# Binder Notebook: A Minibinder Against a Response Regulator Receiver Domain

The target was a response regulatory domain-containing protein from Ignavibacteria; the sequence may be one domain of it. The binder was a 64-residue minibinder.

Target sequence: MEAKPKILVLEDDDIIKQVYRALFTKTSEFDLVFCKNDTEIQEELAKNHFDLFLIDLGLGQGKDGVEIIRDLRQIEEYRTTPIMVITAYTTMKDERDCLIAGATKFIRKPFDNNKIRNEIKNLTANIS

Starting binder sequence: NFNIEEFEKKYKEYEKLPPRERKRKGKELKIEIVKFLVENEELLKKGEVDEDLWEKAVSYAFNL

Computed backbone of the complex, before any changes:
């Protein structure tokens, strides 16, 4: 019996949450848990184990994203857990800072739907 | 009654806007396309929605 990978999605826009659900509507491969901010992330970490973190950043949120990534990497359980950053708004500095903080992948919008599905599937493929 | 051709016409006009106006109009378009996704989710699961249309809608919604 295989358990679905559990993915924590940081996204504070209720509209975008529905897009993430729609991205995977045809498959039931993943368990998506949405958090609006770091407080909700900490509450979920106390209740669940996550196999991937998906950090969706809006305009001007790069600094907050870096802090969240660093905080996740301070947690021994999540030192190597995949962290994917997705954003429409980025500078080369934002990308570099996220990767240095410990992000596994940094993806700029626009992107191909199947590319994102495949990246998430590949990053979670080691779940047993 | 979502019409992808009418949506794509609006999208082309949106692409011509200055960046600040594009951000605002993009959110309006995103709301429109996401409404389609929400209203048709169950029909998609039943195989009653054109899958190419669905993929286009998700792509627009995700990248707007």
């Amino acid at each position: 019996m295989e358990a679905k990978p559990k993915i924590l999605v940081l996204e504070d826009d209720d509209i975008i949450k529905q897009v993430y659900r729609a991205l995977f509507t045809k498959t039931s491969e993943f368990d998506l848990v949405f958090c609006k901010n770091d407080t909700e992330i900490q509450e979920e970490l106390a209740k669940n184990h996550f196999d991937l973190f998906l950090i969706d950043l809006g305009l001007g949120q790069g600094k907050d994203g870096v802090e969240i990534i660093r905080d996740l990497r301070q947690i021994e359980e999540y030192r190597t857990t995949p962290i994917m950053v997705i954003t429409a708004y980025t500078t080369m500095k934002d990308e570099r800072d996220c990767l240095i903080a410990g992000a596994t992948k940094f993806i700029r919008k626009p992107f191909d739907n199947n590319k994102i599905r495949n990246e998430i599937k590949n990053l979670t493929a080691n779940i047993s | 009654n979502f019409n992808i051709e009418e949506f794509e016409k609006k999208y082309k006009e949106y692409e011509k806007l200055p960046p600040r106006e594009r951000k605002r109009k993009g959110k309006e378009l995103k709301i429109e396309i996401v409404k389609f996704l929400v209203e048709n989710e169950e029909l998609l699961k039943k195989g009653e929605v054109d899958e190419d249309l669905w993929e286009k809608a998700v792509s627009y919604a995700f990248n707007l």

Structures and outcomes alike, whether gains, losses or no change, were computed, not measured.

## The site

The binder faced a target helix running from Ile15 to Leu23, the neighboring loop at Thr25 and Lys26, and a second patch formed by Lys109, Pro110, Phe111, Asn113 and Arg117. The site mixed greasy side chains with charged and polar ones.

Two binder helices did the work. On helix 2, Lys30, Ile31 and Val34 lay along target Ile15, with Lys30 also touching Ile16 and Val34 touching Gln18. Leu37 met Ala22, Val38 met Gln18, and Leu44 and Lys45 reached the Thr25 loop. On helix 3, Glu51 paired with Lys26, Trp54 covered Ala22, Glu55 bonded to Asn113 and Arg117, and Val58, Ala61, Phe62 and Asn63 continued toward Phe111. This design was the first incumbent.

## Val34Arg + Val58Tyr + Asn63Tyr

Within the binder, the Val34Arg + Val58Tyr + Asn63Tyr change was predicted to decrease affinity for the target by a large margin. Val34 had rested on target Ile15 and Gln18, and Val58 on Ala22, Leu23 and Asn113. Asn63 had touched Pro110 and bonded through its side chain to the backbone of Phe111. The variant's docked position was too uncertain to read new contacts. Placing a charge and two bulky rings where smaller side chains had fitted may have been the problem, but the three effects cannot be separated. The incumbent stayed.

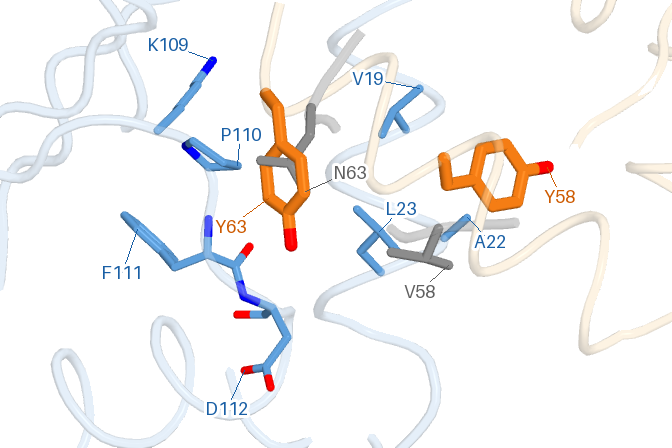
Close-up of Asn63Tyr and Val58Tyr near target Ala22, Leu23, Pro110 and Phe111, with the old side chains gray, the new ones orange and the target's residues blue. Dashes in these pictures mark polar contacts in a single prediction; only those that persist from model to model count as bonds in the text.

## Ile31Gly + Glu51Asp + Phe62Tyr

Predicted outcome of Ile31Gly + Glu51Asp + Phe62Tyr: the complex with the target was plainly destabilized. Gly31 lost the packing on target Ile15, while Asp51 kept the salt bridge with Lys26. Phe62 had packed on Val19, Tyr20, Leu23 and Phe111. Tyr62 gave up Tyr20 and Leu23 but gained hydrogen bonds at Phe111 and Asn113. The new polar bonds probably did not repay the lost greasy contact, though no single substitution can be blamed. The incumbent stayed.

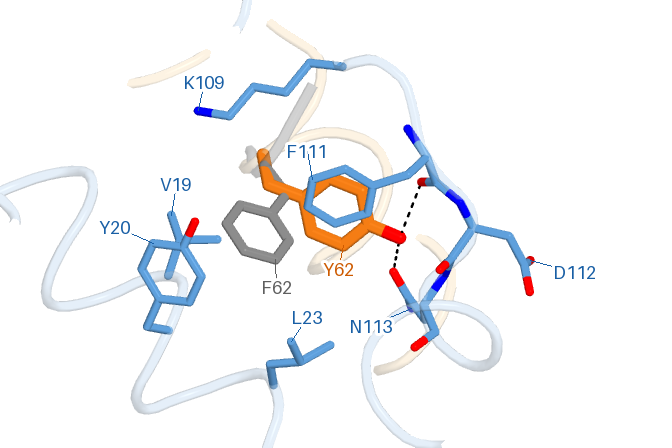
Close-up of Phe62Tyr beside target Val19, Tyr20, Leu23, Phe111 and Asn113.

## Ile31Lys + Trp54Arg + Ala61Val

With Ile31Lys + Trp54Arg + Ala61Val applied, contact with the target was expected to weaken severely. Ile31 had packed on target Ile15 and Ala61 on Val19. Trp54 had packed on Ala22 and bonded through its side chain to that residue's backbone. No replacement contacts could be trusted, because the model did not settle on a placement. Arg54 lacks tryptophan's broad aromatic surface, a plausible contributor to the loss, but the substitutions were not tested apart. The incumbent stayed.

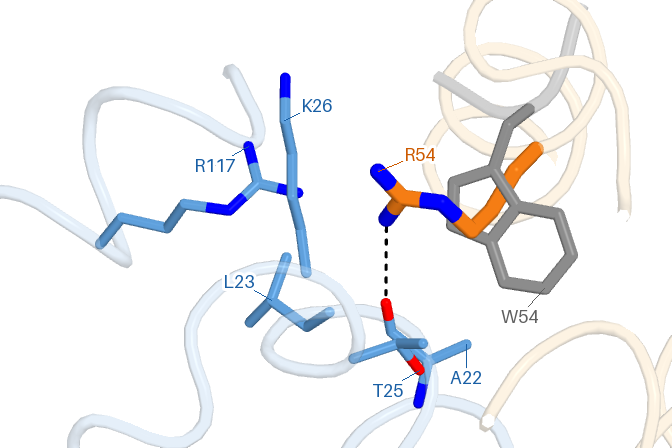
Close-up of Trp54Arg near target Ala22, Leu23, Thr25, Lys26 and Arg117.

## Leu37Phe

Versus the incumbent, Leu37Phe was predicted to bind about equally well. Leu37, on helix 2, had packed on target Ala22; Phe37 kept that contact and added Val19. One greasy side chain had replaced another, which may be why little changed. The extra contact brought no clear predicted benefit, and the substitution was not carried forward.

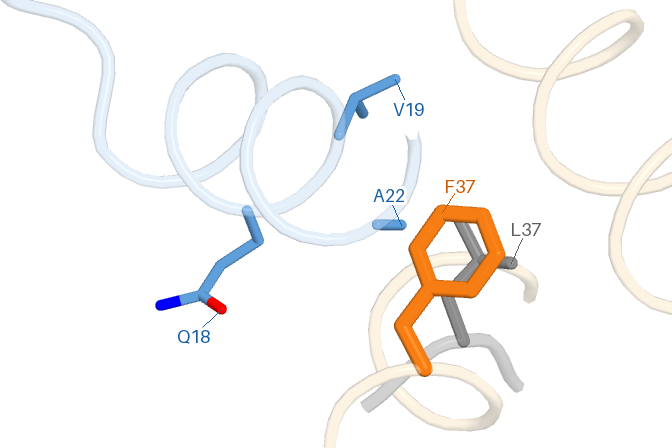
Close-up of Leu37Phe near target Gln18, Val19 and Ala22.

## Leu37Ala + Glu55Gln

Within the binder, the Leu37Ala + Glu55Gln change was predicted to decrease affinity for the target by a large margin. Leu37 had covered target Ala22. Glu55 had formed a salt bridge with Arg117 and bonded to Asn113 through both side chain and backbone. The new contacts could not be read reliably. Glutamine has no charge with which to keep the salt bridge, and alanine offers less greasy surface; either loss could have mattered. The incumbent stayed.

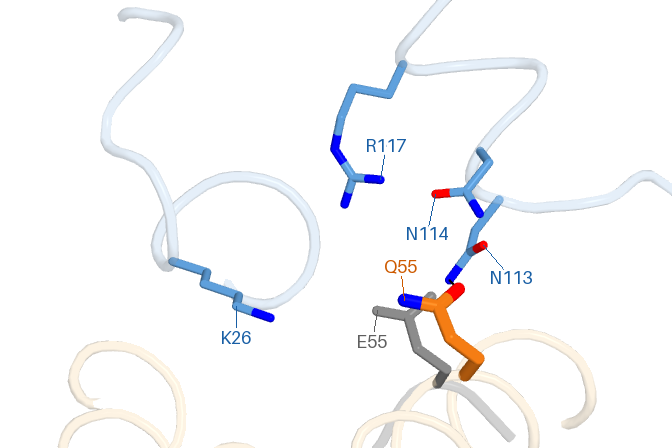
Close-up of Glu55Gln near target Lys26, Asn113, Asn114 and Arg117.

## Leu37Lys + Glu41Trp + Ala61His

Predicted outcome of Leu37Lys + Glu41Trp + Ala61His: the complex with the target was strongly destabilized. Leu37 had packed on target Ala22 and Ala61 on Val19, while Glu41 had made only marginal contact with Thr25. The modelled placement was again too uncertain to show what replaced them. A charged lysine is a poor match for the greasy contact at Ala22, a likely part of the trouble, but the shares of the three substitutions remain unknown. The incumbent stayed.

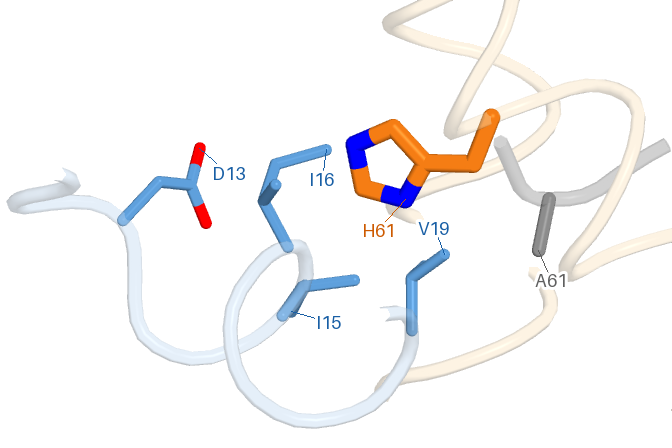
Close-up of Ala61His near target Asp13, Ile15, Ile16 and Val19.

## Lys30Leu

With Lys30Leu applied, contact with the target was expected to strengthen, a plain gain. Lys30, on helix 2, had packed on target Ile15 and Ile16, and Leu30 touched the same two residues. The likely reason is chemical match: an uncharged, greasy side chain suits two isoleucines better than a charged one. Tested alone, the substitution earned the credit and became part of the new incumbent.

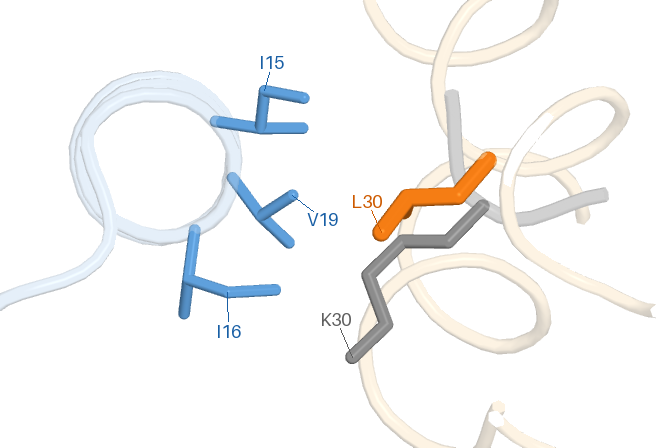
Close-up of Lys30Leu near target Ile15, Ile16 and Val19.

## Glu55Lys

Versus the incumbent, Glu55Lys was predicted to bind plainly worse. Lys55 kept the backbone hydrogen bond to target Asn113 but lost the side-chain bond there and the salt bridge with Arg117. Nearby, Trp54 lost Thr25 and Val58 lost Asn113; far off, Pro19 gained Ala88. Reversing the charge beside Arg117 probably replaced attraction with repulsion. The incumbent kept Glu55.

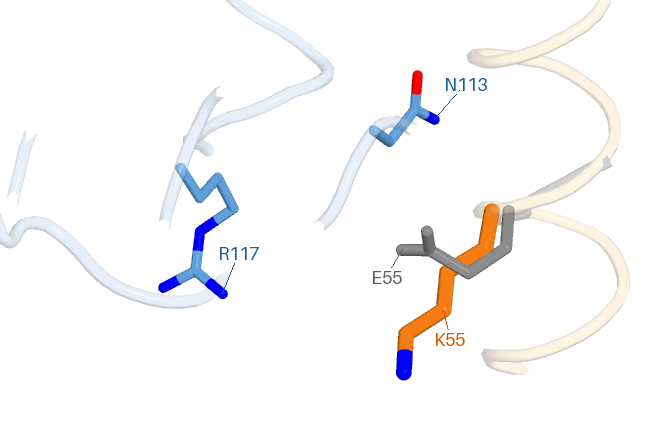
Close-up of Glu55Lys near target Asn113 and Arg117.

## Arg22Phe + Leu44Ile + Leu64Arg

Within the binder, the Arg22Phe + Leu44Ile + Leu64Arg change was predicted to decrease affinity for the target, a plain loss. Residues 22 and 64 had no lasting target contact before or after. Leu44 had packed on target Thr25 and Lys26; Ile44 held only Lys26. That small loss does not establish the cause, and the contacts leave the result largely unexplained. The incumbent stayed.

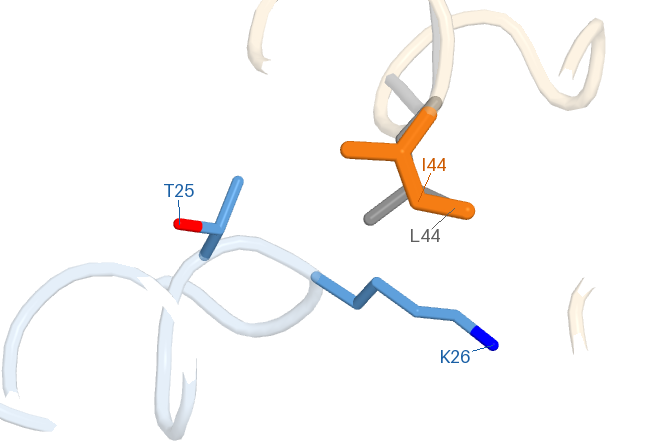
Close-up of Leu44Ile near target Thr25 and Lys26.

## Ala61Gly + Asn63Gln

Predicted outcome of Ala61Gly + Asn63Gln: the complex with the target was plainly stabilized. The direct contacts nevertheless thinned. Gly61 only grazed target Ile16 and Val19, and Gln63 only grazed Pro110, losing the bond to the backbone of Phe111. Phe62 lost its backbone bond to Lys109, while the side chain of Ser59 gained a hydrogen bond to Asn113. That gain may have helped, but the contacts do not clearly explain the improvement. Both substitutions were carried forward together.

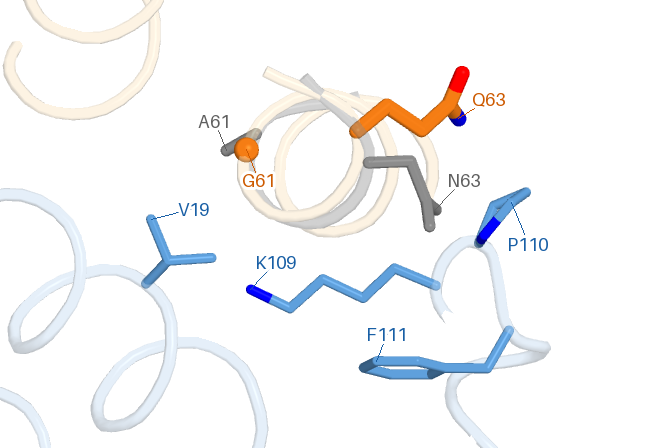
Close-up of Asn63Gln and Ala61Gly near target Val19, Lys109, Pro110 and Phe111.

## Lys27Arg + Leu44Ala + Glu51Asp

With Lys27Arg + Leu44Ala + Glu51Asp applied, contact with the target was expected to strengthen, again a plain gain. Lys27 had made no lasting contact; Arg27 formed a salt bridge with target Asp13 and packed on Ile15. Ala44 retained only a light touch on Thr25 and Lys26, and Asp51 preserved the salt bridge with Lys26. Val49 gained a backbone bond to Lys26 and Trp54 packed there too, while Ile31 lost Ile15. The new charge pair at Asp13 is a plausible source of the gain, though not an isolated one. All three substitutions entered the new incumbent.

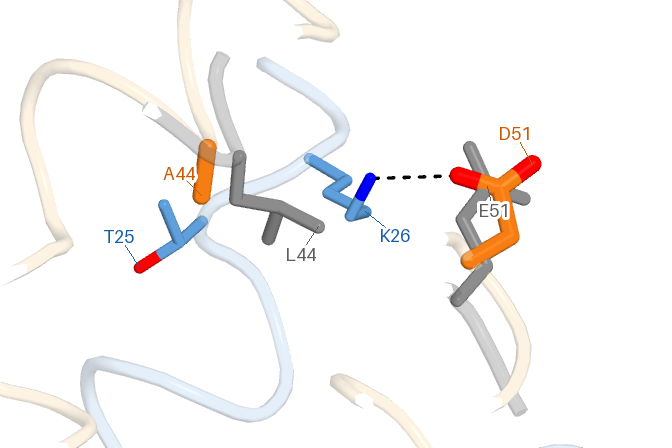
Close-up of Leu44Ala and Glu51Asp near target Thr25 and Lys26.

## Trp54Phe + Ser59His + Phe62Tyr

Versus the incumbent, Trp54Phe + Ser59His + Phe62Tyr was predicted to bind far worse. Phe54 kept target Ala22 but lost Thr25, Lys26 and the side-chain bond to Ala22's backbone. His59 lost the hydrogen bond to Asn113, and Tyr62 lost Phe111. Val49 also lost its bond to Lys26, although Leu37 gained Val19. Phenylalanine's smaller, nonpolar ring cannot replace tryptophan's hydrogen bond, one probable cost among several. The incumbent stayed.

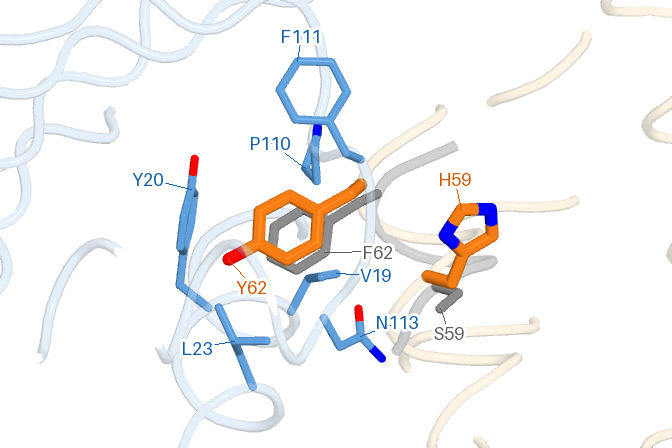
Close-up of Phe62Tyr and Ser59His near target Val19, Tyr20, Leu23, Phe111 and Asn113.

## Lys12Ala

Within the binder, the Lys12Ala change was predicted to leave affinity for the target about the same. Residue 12, on helix 1, had no lasting target contact as lysine or alanine. Its distance from the interface probably explains the small effect. The substitution was not carried forward.

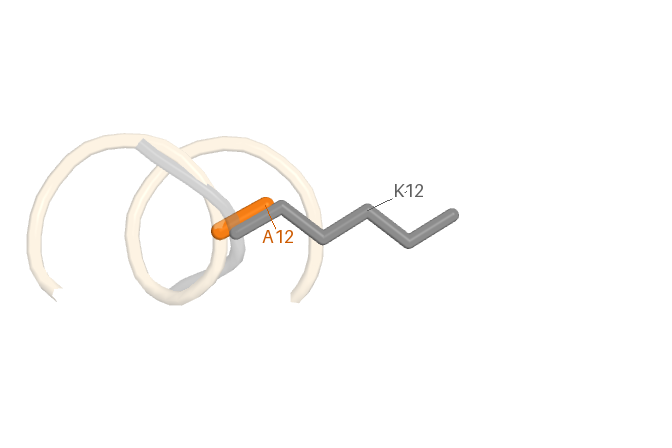
Close-up of Lys12Ala, with no target residue close enough to be drawn.

## Leu37Phe, on the new background

Predicted outcome of Leu37Phe: the complex with the target was left about as stable as before. Phe37 again kept target Ala22 and added Val19, but Leu30 lost Ile16 and Val38 lost Gln18. Those losses may have offset the added greasy contact. The incumbent kept Leu37.

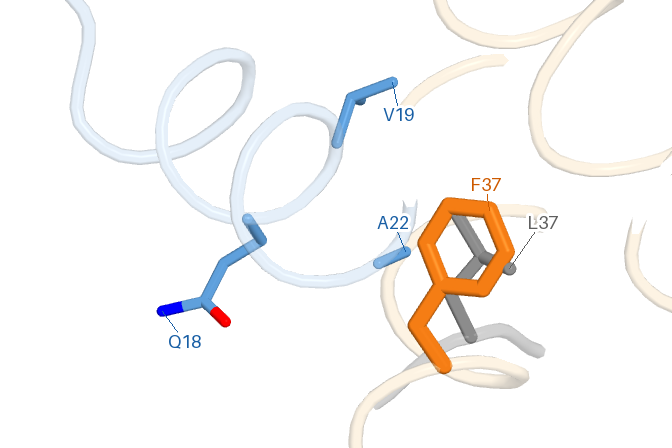
Close-up of Leu37Phe in the later design, near target Gln18, Val19 and Ala22.

## Glu15Lys

With Glu15Lys applied, contact with the target was expected to persist nearly unchanged. Residue 15, on helix 1, made no lasting target contact with either side chain. Even a reversal of charge probably mattered little so far from the interface. The incumbent kept Glu15.

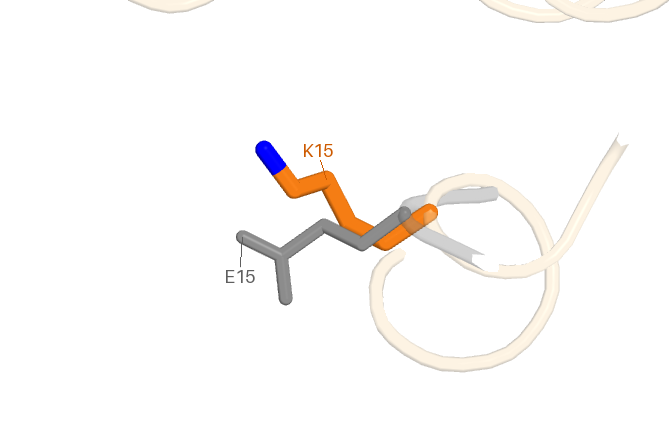
Close-up of Glu15Lys, with no target residue close enough to be drawn.

## Arg27Met + Glu55Trp + Gln63Leu

Versus the incumbent, Arg27Met + Glu55Trp + Gln63Leu was predicted to bind far worse. Met27 lost the salt bridge with target Asp13 and only grazed Ile15. Trp55 packed on Leu23, Lys26 and Arg117 and kept the backbone bond to Asn113, but lost its side-chain bond and salt bridge. Leu63 packed on Pro110, Leu37 gained Val19, and Asp51 added packing on Lys26. The added packing apparently did not repay the lost charge pairs, though the substitutions were not separated. The incumbent stayed.

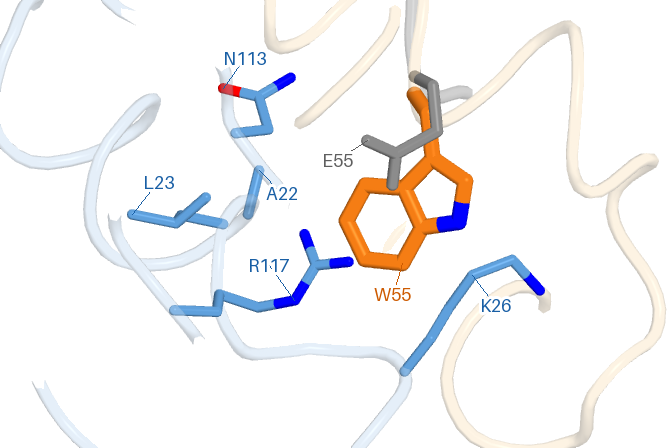
Close-up of Glu55Trp near target Ala22, Leu23, Lys26, Asn113 and Arg117.

## The final design

The overall best was the variant completed by Lys27Arg + Leu44Ala + Glu51Asp, which also carried Lys30Leu and Ala61Gly + Asn63Gln. It was predicted to bind far better than the starting design, with a confidently modelled interface.

Final binder sequence: NFNIEEFEKKYKEYEKLPPRERKRKGRELLIEIVKFLVENEELAKKGEVDDDLWEKAVSYGFQL

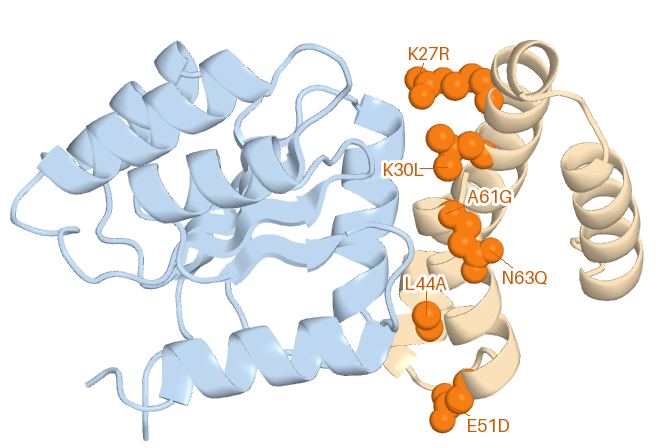
The whole final complex, with the target pale blue, the binder pale orange and the side chains that differ from the start shown as orange spheres.

## What this target wants from a binder

The predictions favor a greasy helix 2 face against target Ile15, Ile16 and Ala22. Leucine at 30 has the clearest support. At 37, leucine and phenylalanine performed alike, while alanine and lysine appeared only in failing combinations. Val34 is worth keeping, though its arginine replacement was never tested alone.

Charges should match their partners. Glu55 suits Arg117 and Asn113: lysine was worse by itself, and glutamine and tryptophan fell in losing groups. An acid at 51 can pair with Lys26, and arginine at 27 can pair with Asp13, although neither substitution's effect was isolated.

On helix 3, the predictions favor keeping Trp54 for Ala22 and its loop, Val58 for the pocket beside it, and Phe62 for Val19, Tyr20, Leu23 and Phe111. Their replacements always came in losing combinations, so the individual costs remain uncertain. Ser59 offers a useful bond to Asn113. Glycine at 61 and glutamine at 63 were favored as a pair, for reasons the contacts leave open.

The main things to avoid are reversing the charge at 55 and trading established polar bonds for packing alone. Positions 12 and 15, away from the interface, tolerated the changes tried and offered little predicted leverage.